Student: The target is Baseplate assembly protein, with this sequence: MTTRYTGMNPDGTGNLNDMEHLKQSVRDILTTPLASRVMRREYGSLVPDLIDEPMNNTTRLQCMSAAVIALTRWEPRIALDAIDVVWKAGGRAGVTLSGTVMQTMQNVELTITLRE

The starting minibinder is: SLEIFLPILLLANKIYRVPNTEAREKYLEKFEKLIDRIDDYDQLEELYDFSKRMKKKAKKSNFSKLSKRKIKKIKKMLKKRMKEVENQ

The two are predicted to dock like this:
């Protein structure tokens, strides 16, 4: 059974907005190439560069490692338990991660599309 | 050794995030054991550079004093291991 981030926001709308904000933050970090921002050149990850490489186990491990490095640096809300990078039909690629949201101590699983 | 790199990165993430002192110490112990198994200088250097960036970020943020100490300890352990591998 997958445990989801539930957020205990007292204003009544925060659960979906908090999860959407977190998912969008993770997507932005993983899909922003390093040195692509003028003000924050270290922001982002190596993932965009790596998903252009051959789809093999070595590249998959490199992608997963790059994602953990980037999320550890730029997304403080999640303590990561696991991450998986998968190639899907039609040349699509995605990331599934699981972890704990540190503000609520609730488990979360996110699926992020990296390449449509 | 690429296979061991990801578990080390996940442990570092836990060390930097979790507030519980006992859990953090257990993660740190596992981290230390795993880096002793790395003989690839370039992989150790990547981990060291990562911890150096996290130490810099911790100085500019509201990381707990205990978290900052563990980042510093991780950096020292990595540098020690790098010197051992370099001298082999």
């Amino acid at each position: 059974m997958t445990t989801r981030y539930t957020g205990m926001n007292p204003d009544g709308t925060g659960n979906l907005n908090d999860m959407e904000h977190l998912k969008q933050s993770v997507r932005d970090i993983l899909t922003t190439p390093l040195a692509s921002r003028v003000m924050r050149r270290e922001y982002g990850s190596l993932v965009p560069d790596l998903i252009d490489e051959p789809m093999n186990n070595t590249t998959r491990l490199q992608c997963m490692s790059a994602a953990v490095i980037a999320l550890t640096r730029w997304e403080p809300r999640i303590a990561l338990d696991a991450i998986d990078v998968v190639w899907k039909a039609g040349g699509r690629a995605g990331v599934t991660l699981s972890g704990t949201v540190m503000q609520t101590m609730q488990n979360v699983e996110l699926t992020i599309t990296l390449r449509e | 050794s690429l296979e061991i790199f990801l578990p080390i990165l996940l442990l570092a993430n836990k060390i930097y995030r979790v507030p519980n002192t006992e859990a953090r110490e257990k993660y740190l112990e596992k981290f230390e054991k795993l880096i002793d198994r790395i003989d690839d200088y370039d992989q150790l250097e990547e981990l060291y550079d990562f911890s150096k960036r996290m130490k810099k970020k911790a100085k500019k943020s509201n990381f707990s004093k205990l978290s900052k100490r563990k980042i510093k300890k991780i950096k020292k352990m990595l540098k020690k291991r790098m010197k051992e591998v370099e001298n082999q």

All structures and binding effects here are predictions, and none has been measured.

What happens with K14G/R17H in the binder?

Tutor: Computed binding goes down sharply, so the starting design remains the current lead. Both positions lie on its first helix, where K14 forms a salt bridge with target D81 and R17 hydrogen-bonds to the target backbone at L71, T72, E75, P76 and I78. The variant has no reliable bound structure. Glycine removes the charge and tends to loosen helices, while histidine lacks arginine's reach, so either could be responsible.

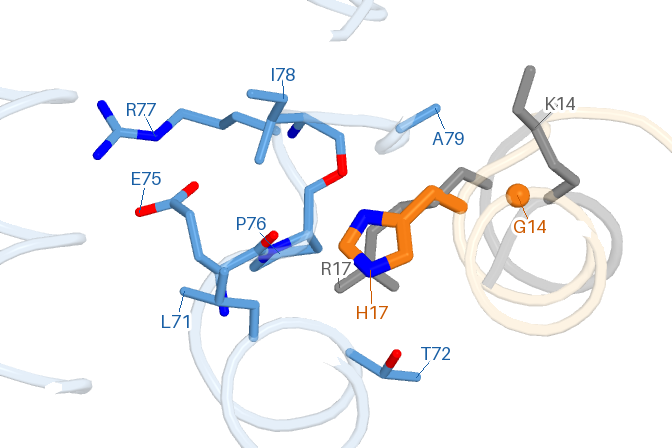
Binder replacements R17H and K14G are shown with target T72, P76 and I78, with old side chains gray, new ones orange and target residues blue. Throughout, dashed lines are the polar contacts of just the one model drawn; the discussion ignores those that don't recur across predictions.

Student: How does L10E/K14W fare?

Tutor: It is far inferior by the score and is dropped. In the current lead, L10 on the first helix rests against target V68 and L80. The variant cannot be placed with confidence. Plausibly a charged glutamate suits that nonpolar patch poorly, but tryptophan also removes the salt bridge to target D81.

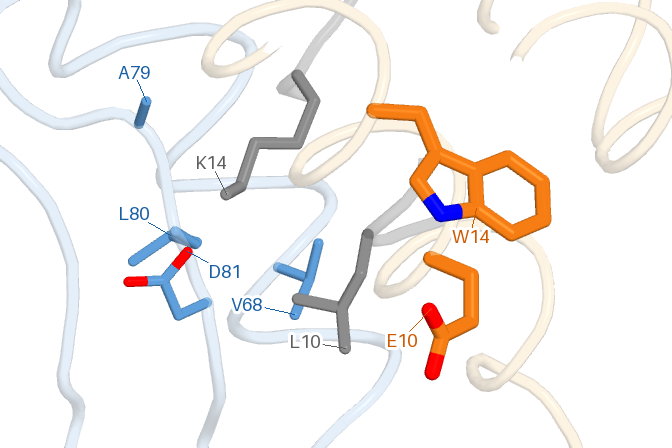
K14W and L10E are overlaid on the earlier pose beside target V68, L80 and D81.

Student: What about F5L/F50A?

Tutor: Computed binding is about unchanged, and the current lead stays. Binder F5, on the first helix, lies against target S65, and binder F50, on the third, covers target I69 and T72. Neither smaller side chain keeps a steady contact, which suggests that these rings contribute little here despite touching the target.

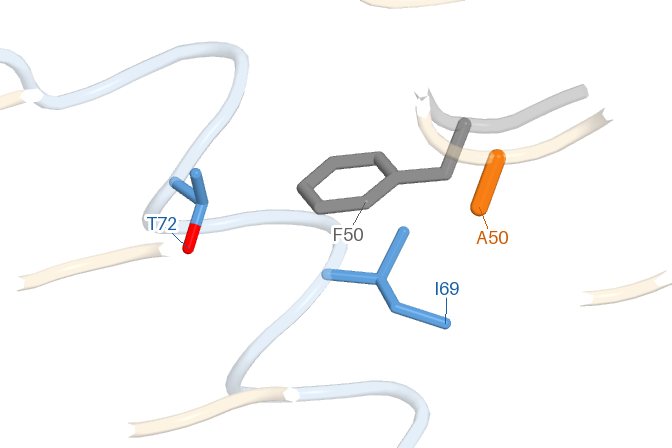
F50A is shown with target I69 and T72.

Student: What does Y16I/P19Y do?

Tutor: Computed binding goes up, and this variant becomes the current lead. Binder Y16 leans on target T72, whereas isoleucine only grazes it. In the loop after the first helix, tyrosine keeps proline's contact with target M102, and an aromatic ring can pair well with methionine. Elsewhere, binder K14, K56 and F63 gain contacts with target L80, W74 and P76 respectively, while binder R17 leaves target M102. The gain cannot be assigned to either replacement alone.

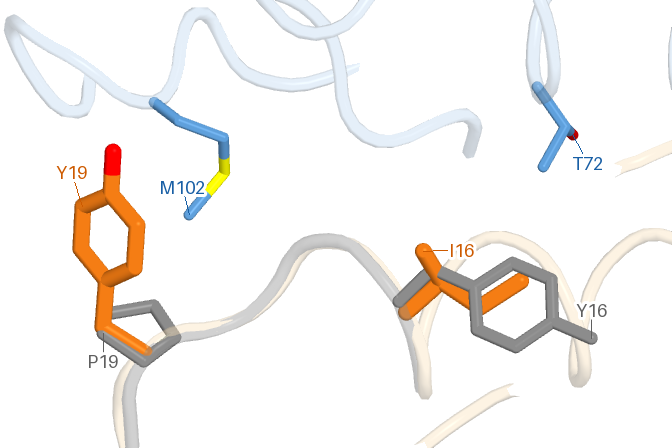
P19Y and Y16I appear beside target M102 and T72.

Student: Building on that, what comes of L6A/V18L?

Tutor: The variant is far inferior by the score and is not kept. L6 on the binder's first helix meets target M64, and alanine still touches M64 along with S65. In the binder's loop, V18L loses a faint contact with target M102. The binder also shifts, and its N13 loses a hydrogen bond to the backbone of target L80. Leucine's bulk at position 6 may help seat the helix.

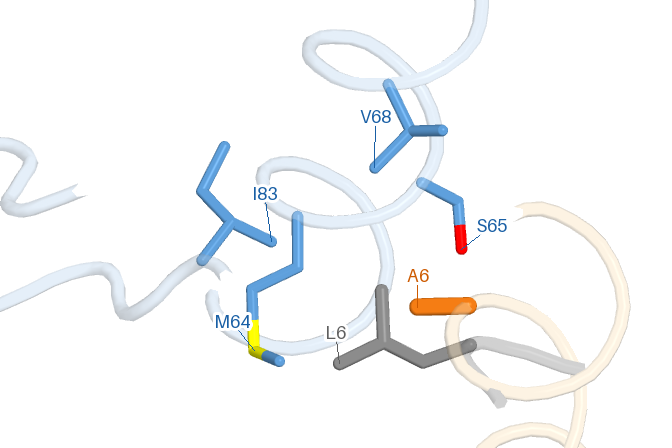
L6A is drawn with target M64, S65, V68 and I83.

Student: And L6F/K14M?

Tutor: Computed binding falls a long way, leaving the current lead in place. No dependable pose emerges. Phenylalanine may fit less well than leucine against target M64, and methionine, though similar to lysine in length, has no charge to pair with target D81.

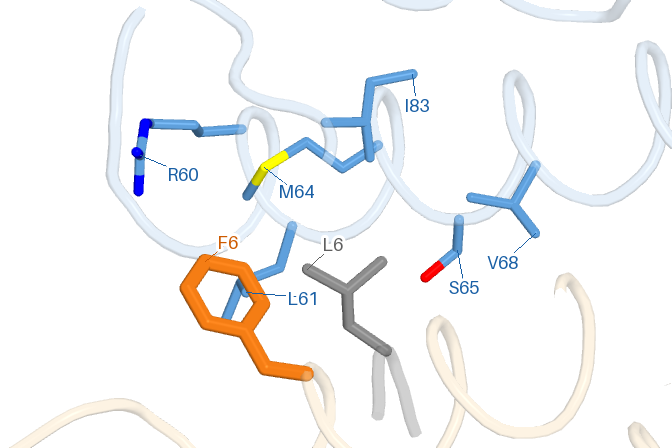
L6F is superimposed on the earlier pose near target L61, M64 and S65.

Student: How does N13W/K56Q compare?

Tutor: By the score it is far inferior, so it is set aside. N13 on the binder's first helix hydrogen-bonds to target T72 and the backbone of L80, while K56 on its third helix lies against target R73 and W74. The variant's placement is uncertain. A bulky tryptophan probably cannot reproduce the small amide's bonds, although the glutamine may also cost something.

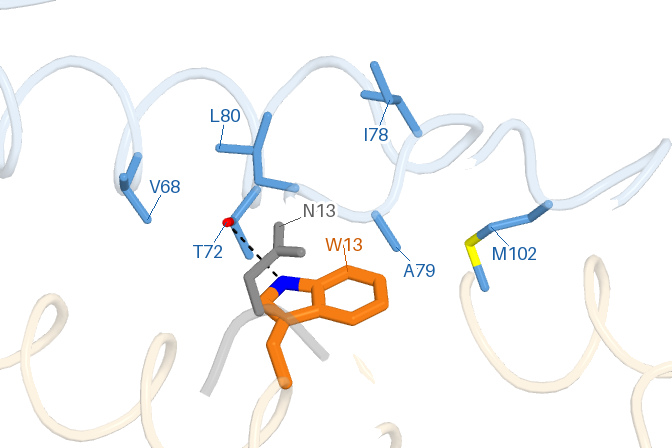
N13W is shown among target T72, I78, A79 and L80.

Student: What is the result of E3I/K14E?

Tutor: Computed binding goes down steeply, and neither replacement is kept. Binder E3, near the start of the first helix, only brushes target N57 and L61. Binder K14 touches target A79, L80 and D81, and glutamate there would turn attraction to D81 into repulsion. That is the likelier cause, though there is no trustworthy pose to inspect.

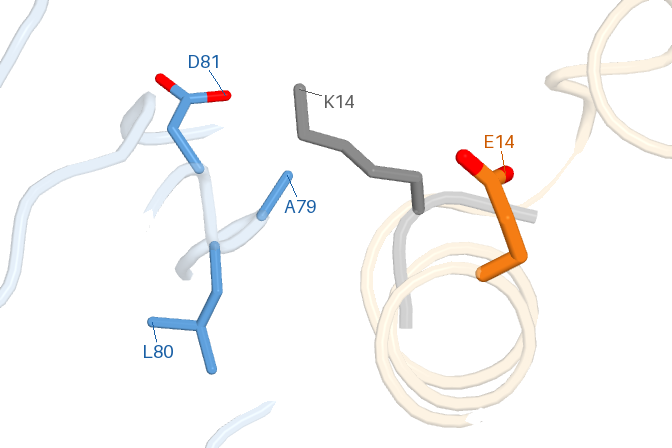
K14E is laid over the earlier pose beside target A79, L80 and D81.

Student: What about L10P/N13R?

Tutor: This pair is far inferior by the score, and the current lead stands. The prediction settles on no clear binding arrangement. Proline is likely to disturb the helix where binder L10 meets target V68 and L80, and arginine may be too long for the hydrogen-bonding site of binder N13.

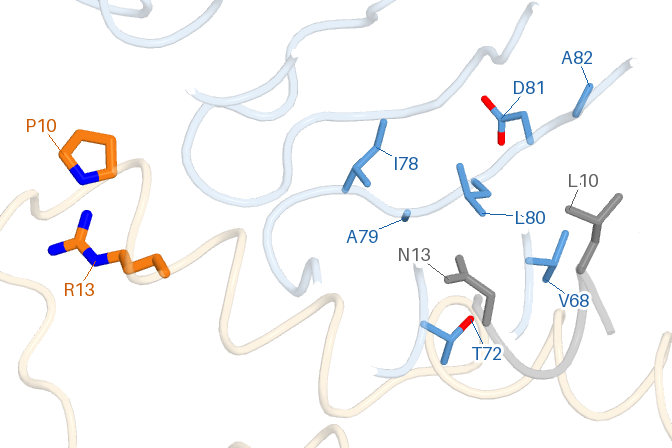
N13R and L10P are overlaid on the earlier pose with target V68, T72 and L80.

Student: Where does R17N/M54I land?

Tutor: Computed binding goes down, so the variant is dropped. Of arginine's hydrogen bonds to the target backbone, asparagine keeps only the one to I78. It still touches target P76 and A79 but no longer lies snugly against T72 or I78. On the binder's third helix, M54I trades target I69 for R73 while keeping T72. The effects of the two replacements cannot be separated.

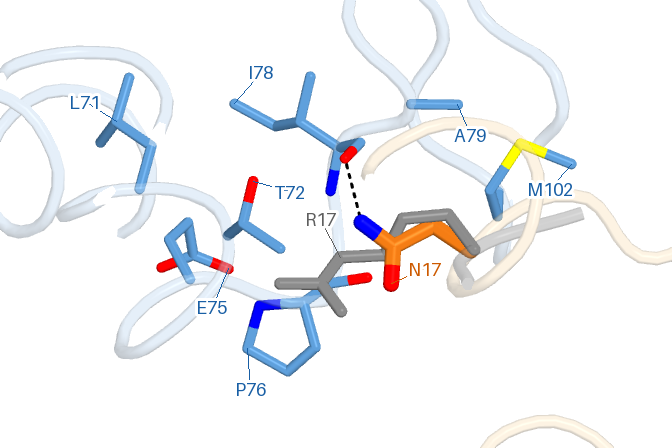
R17N appears with target T72, P76, I78 and A79.

Student: And E3L/K14L?

Tutor: It is inferior by a wide margin on the score and is discarded. No bound structure is predicted with confidence. Binder E3 has little contact to lose, whereas leucine at 14 cannot form the salt bridge to target D81. The variants lacking K14 all fare badly, which points to its charge, although each carries a second replacement.

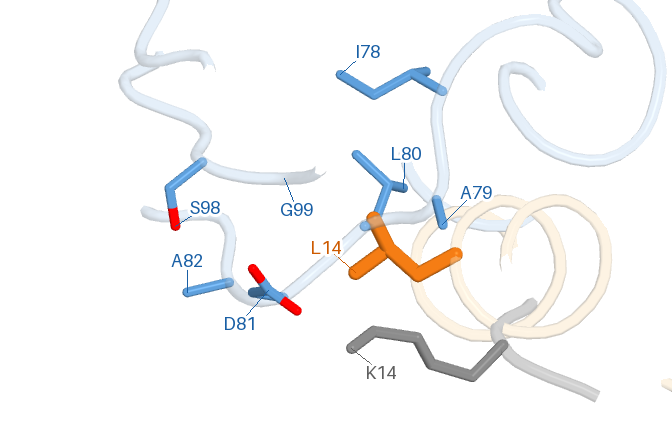
K14L is superimposed on the earlier pose near target A79, L80 and D81.

Student: What happens with R17T/R53M?

Tutor: The variant is superior by the score and becomes the current lead, retaining Y16I/P19Y. Threonine gives up arginine's backbone hydrogen bonds but still nestles against target P76, I78 and A79, so those bonds appear dispensable. Position 53, on the binder's third helix, only skims the target before and after, but methionine removes a positive charge near target R73 and may ease repulsion. Binder F5 also gains contact with target S65 and I69, and binder N13 fits closer to target T72, while binder K14 loses some packing. Either replacement, or both, could account for the gain.

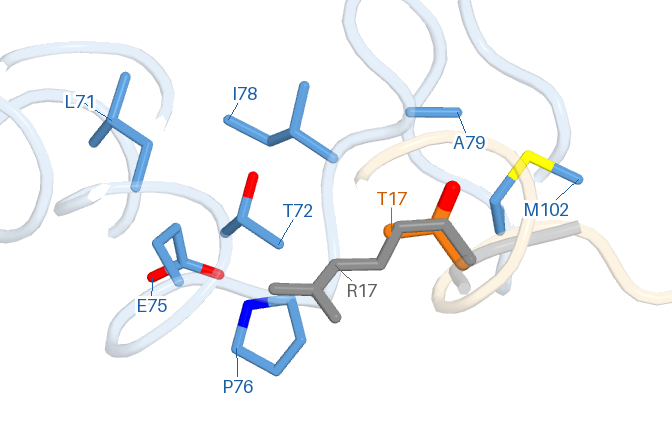
R17T is drawn beside target T72, P76, I78 and A79.

Student: From there, what does I16L/F50D do?

Tutor: Computed binding stays about level, so the current lead is kept. Leucine at binder position 16 makes firmer contact with target T72, while aspartate at 50 loses T72 and keeps target I69. Other contacts are both gained and lost. As with F50A, the ring seems optional, though the two replacements could be offsetting each other.

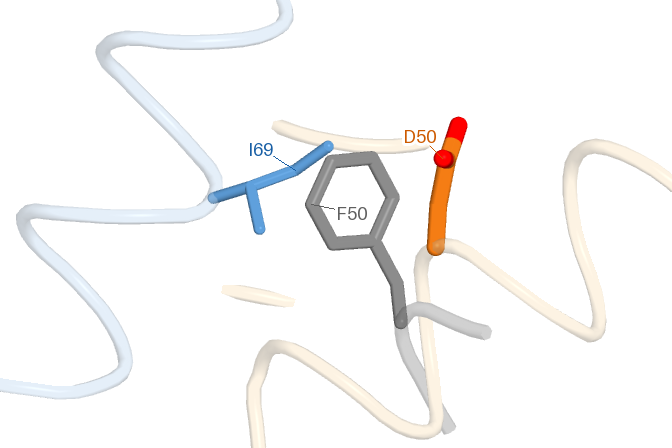
F50D is shown by target I69, with the old binder laid onto the new pose.

Student: How does L2F/E3P turn out?

Tutor: Computed binding goes down a great deal, and the variant is left behind. Binder L2 sits against target L61 and Q62, whereas phenylalanine hardly reaches L61. Proline loses the slight contact of binder E3 with that same leucine. Farther away, binder E46 loses its salt bridge to target R73 and its contact with target I69. Altering the tip of the first helix may therefore affect how the third sits too.

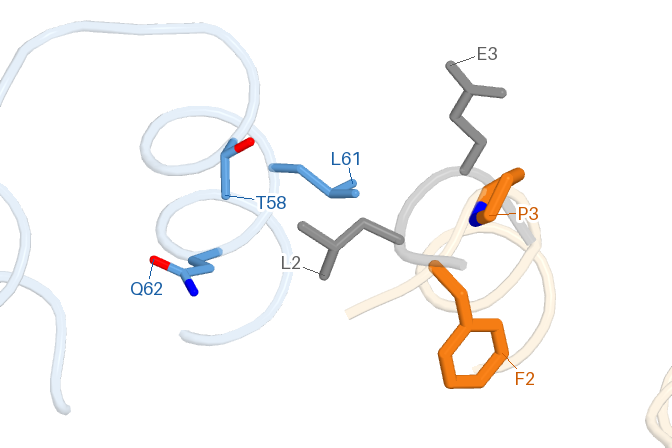
L2F and E3P appear with target T58, L61 and Q62.

Student: What about T17S/Y19W?

Tutor: By the score this variant is far inferior, and it is not adopted. Serine adds hydrogen bonds to the backbone of target P76 and I78 but loses threonine's close fit against both. Tryptophan, despite its size, makes only glancing contact with target M102. Lost packing at either site could explain the drop, and binder L2 and F5 lose contacts as well.

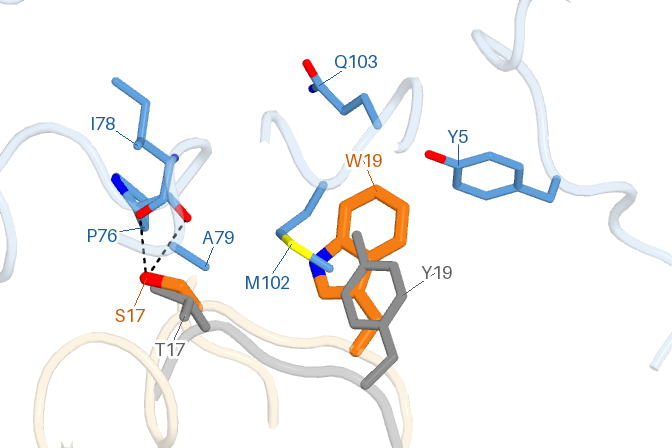
T17S and Y19W are shown with target P76, I78, A79 and M102.

Student: And T17N/F50I?

Tutor: Computed binding goes down, so the current lead holds. Asparagine hydrogen-bonds to the backbone of target I78 but keeps close packing only with A79. Isoleucine at binder position 50 retains target I69 and loses T72. Since other variants tolerate losing F50, position 17 is the likelier cause, and threonine's branched shape may matter more than an added hydrogen bond.

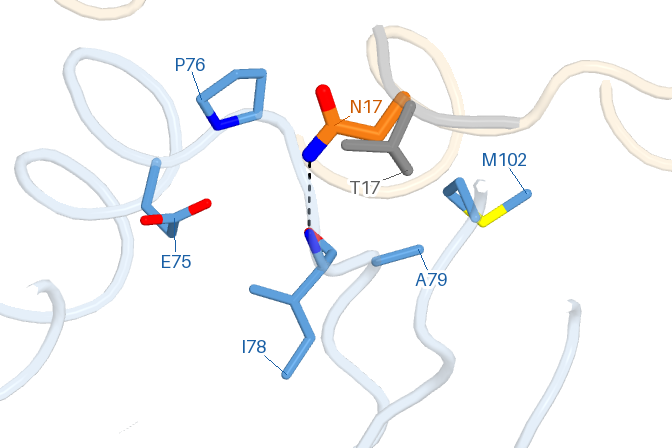
T17N is drawn near target P76, I78 and A79.

Student: What follows from N13E/V18M?

Tutor: It is far inferior by the score and is rejected. Glutamate keeps the hydrogen bond to target T72 but loses those that binder N13 makes to the backbone of target I78 and L80. Asparagine can both donate and accept hydrogen bonds, while charged glutamate only accepts, which may explain this. Methionine at 18 finds no stable contact. The binder shifts, and its K14 loses the salt bridge to target D81.

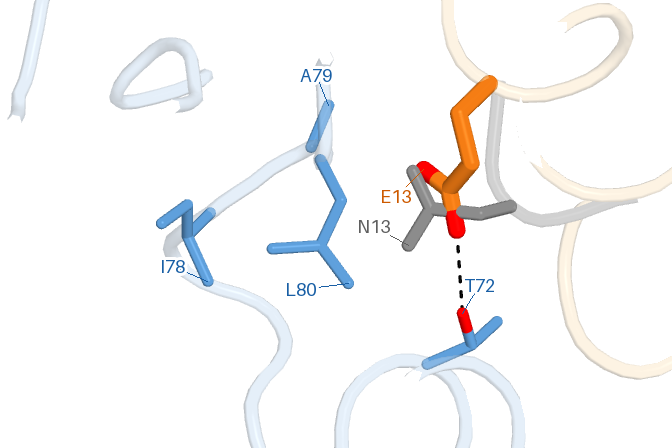
N13E appears among target T72, I78, A79 and L80.

Student: How does N13V/Y19M fare?

Tutor: Computed binding drops heavily, and the current lead is unchanged. The variant has no convincing pose. Valine is close to asparagine in size, but its side chain cannot hydrogen-bond to target T72, I78 or L80. Removing the aromatic ring beside target M102 may add to the loss.

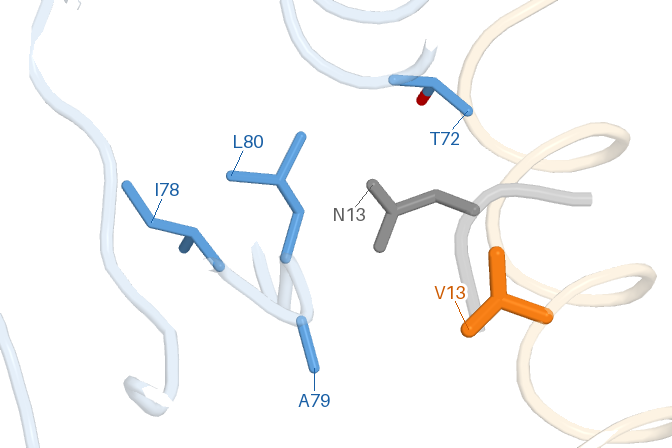
N13V is overlaid on the earlier pose beside target T72, I78 and L80.

Student: Which design is best overall?

Tutor: The one carrying Y16I/R17T/P19Y/R53M, which is far superior to the start by the score and has a confidently predicted interface. Its sequence is: SLEIFLPILLLANKIITVYNTEAREKYLEKFEKLIDRIDDYDQLEELYDFSKMMKKKAKKSNFSKLSKRKIKKIKKMLKKRMKEVENQ

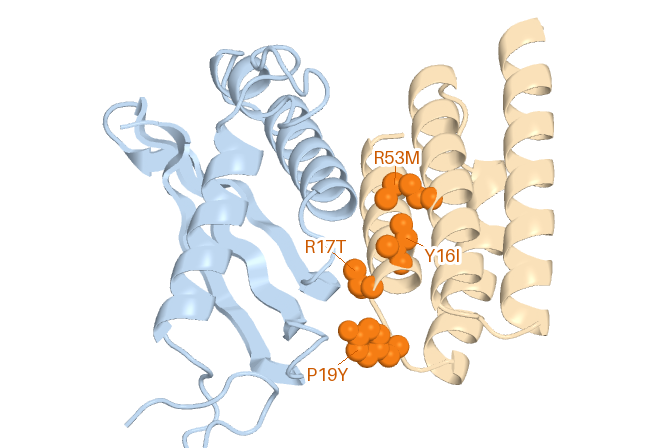
The whole final complex has the target in pale blue and the binder in pale orange, with side chains that differ from the start as orange spheres.

Student: What does this target want from a binder?

Tutor: The predictions favor a helix with a nonpolar face and two polar anchors. The anchors are binder N13, a small amide bonding to target T72 and the backbone of I78 and L80, and binder K14, a positive charge paired with target D81. Leucines at binder positions 2, 6 and 10 cover target L61, M64 and V68, alongside binder L9, which is never varied. Farther along, the predictions favor a compact threonine at 17 against target P76, I78 and A79, tyrosine at 19 against target M102, and perhaps a neutral residue at 53 near target R73. The binder's rings at 5 and 50 appear replaceable.

Because the replacements come in pairs, each preference is an inference. With that caution, the predictions argue against replacing binder N13, removing or reversing the charge at 14, putting glutamate or proline at 10, resizing the leucines at 2 and 6, and trading close packing at 17 for a hydrogen bond.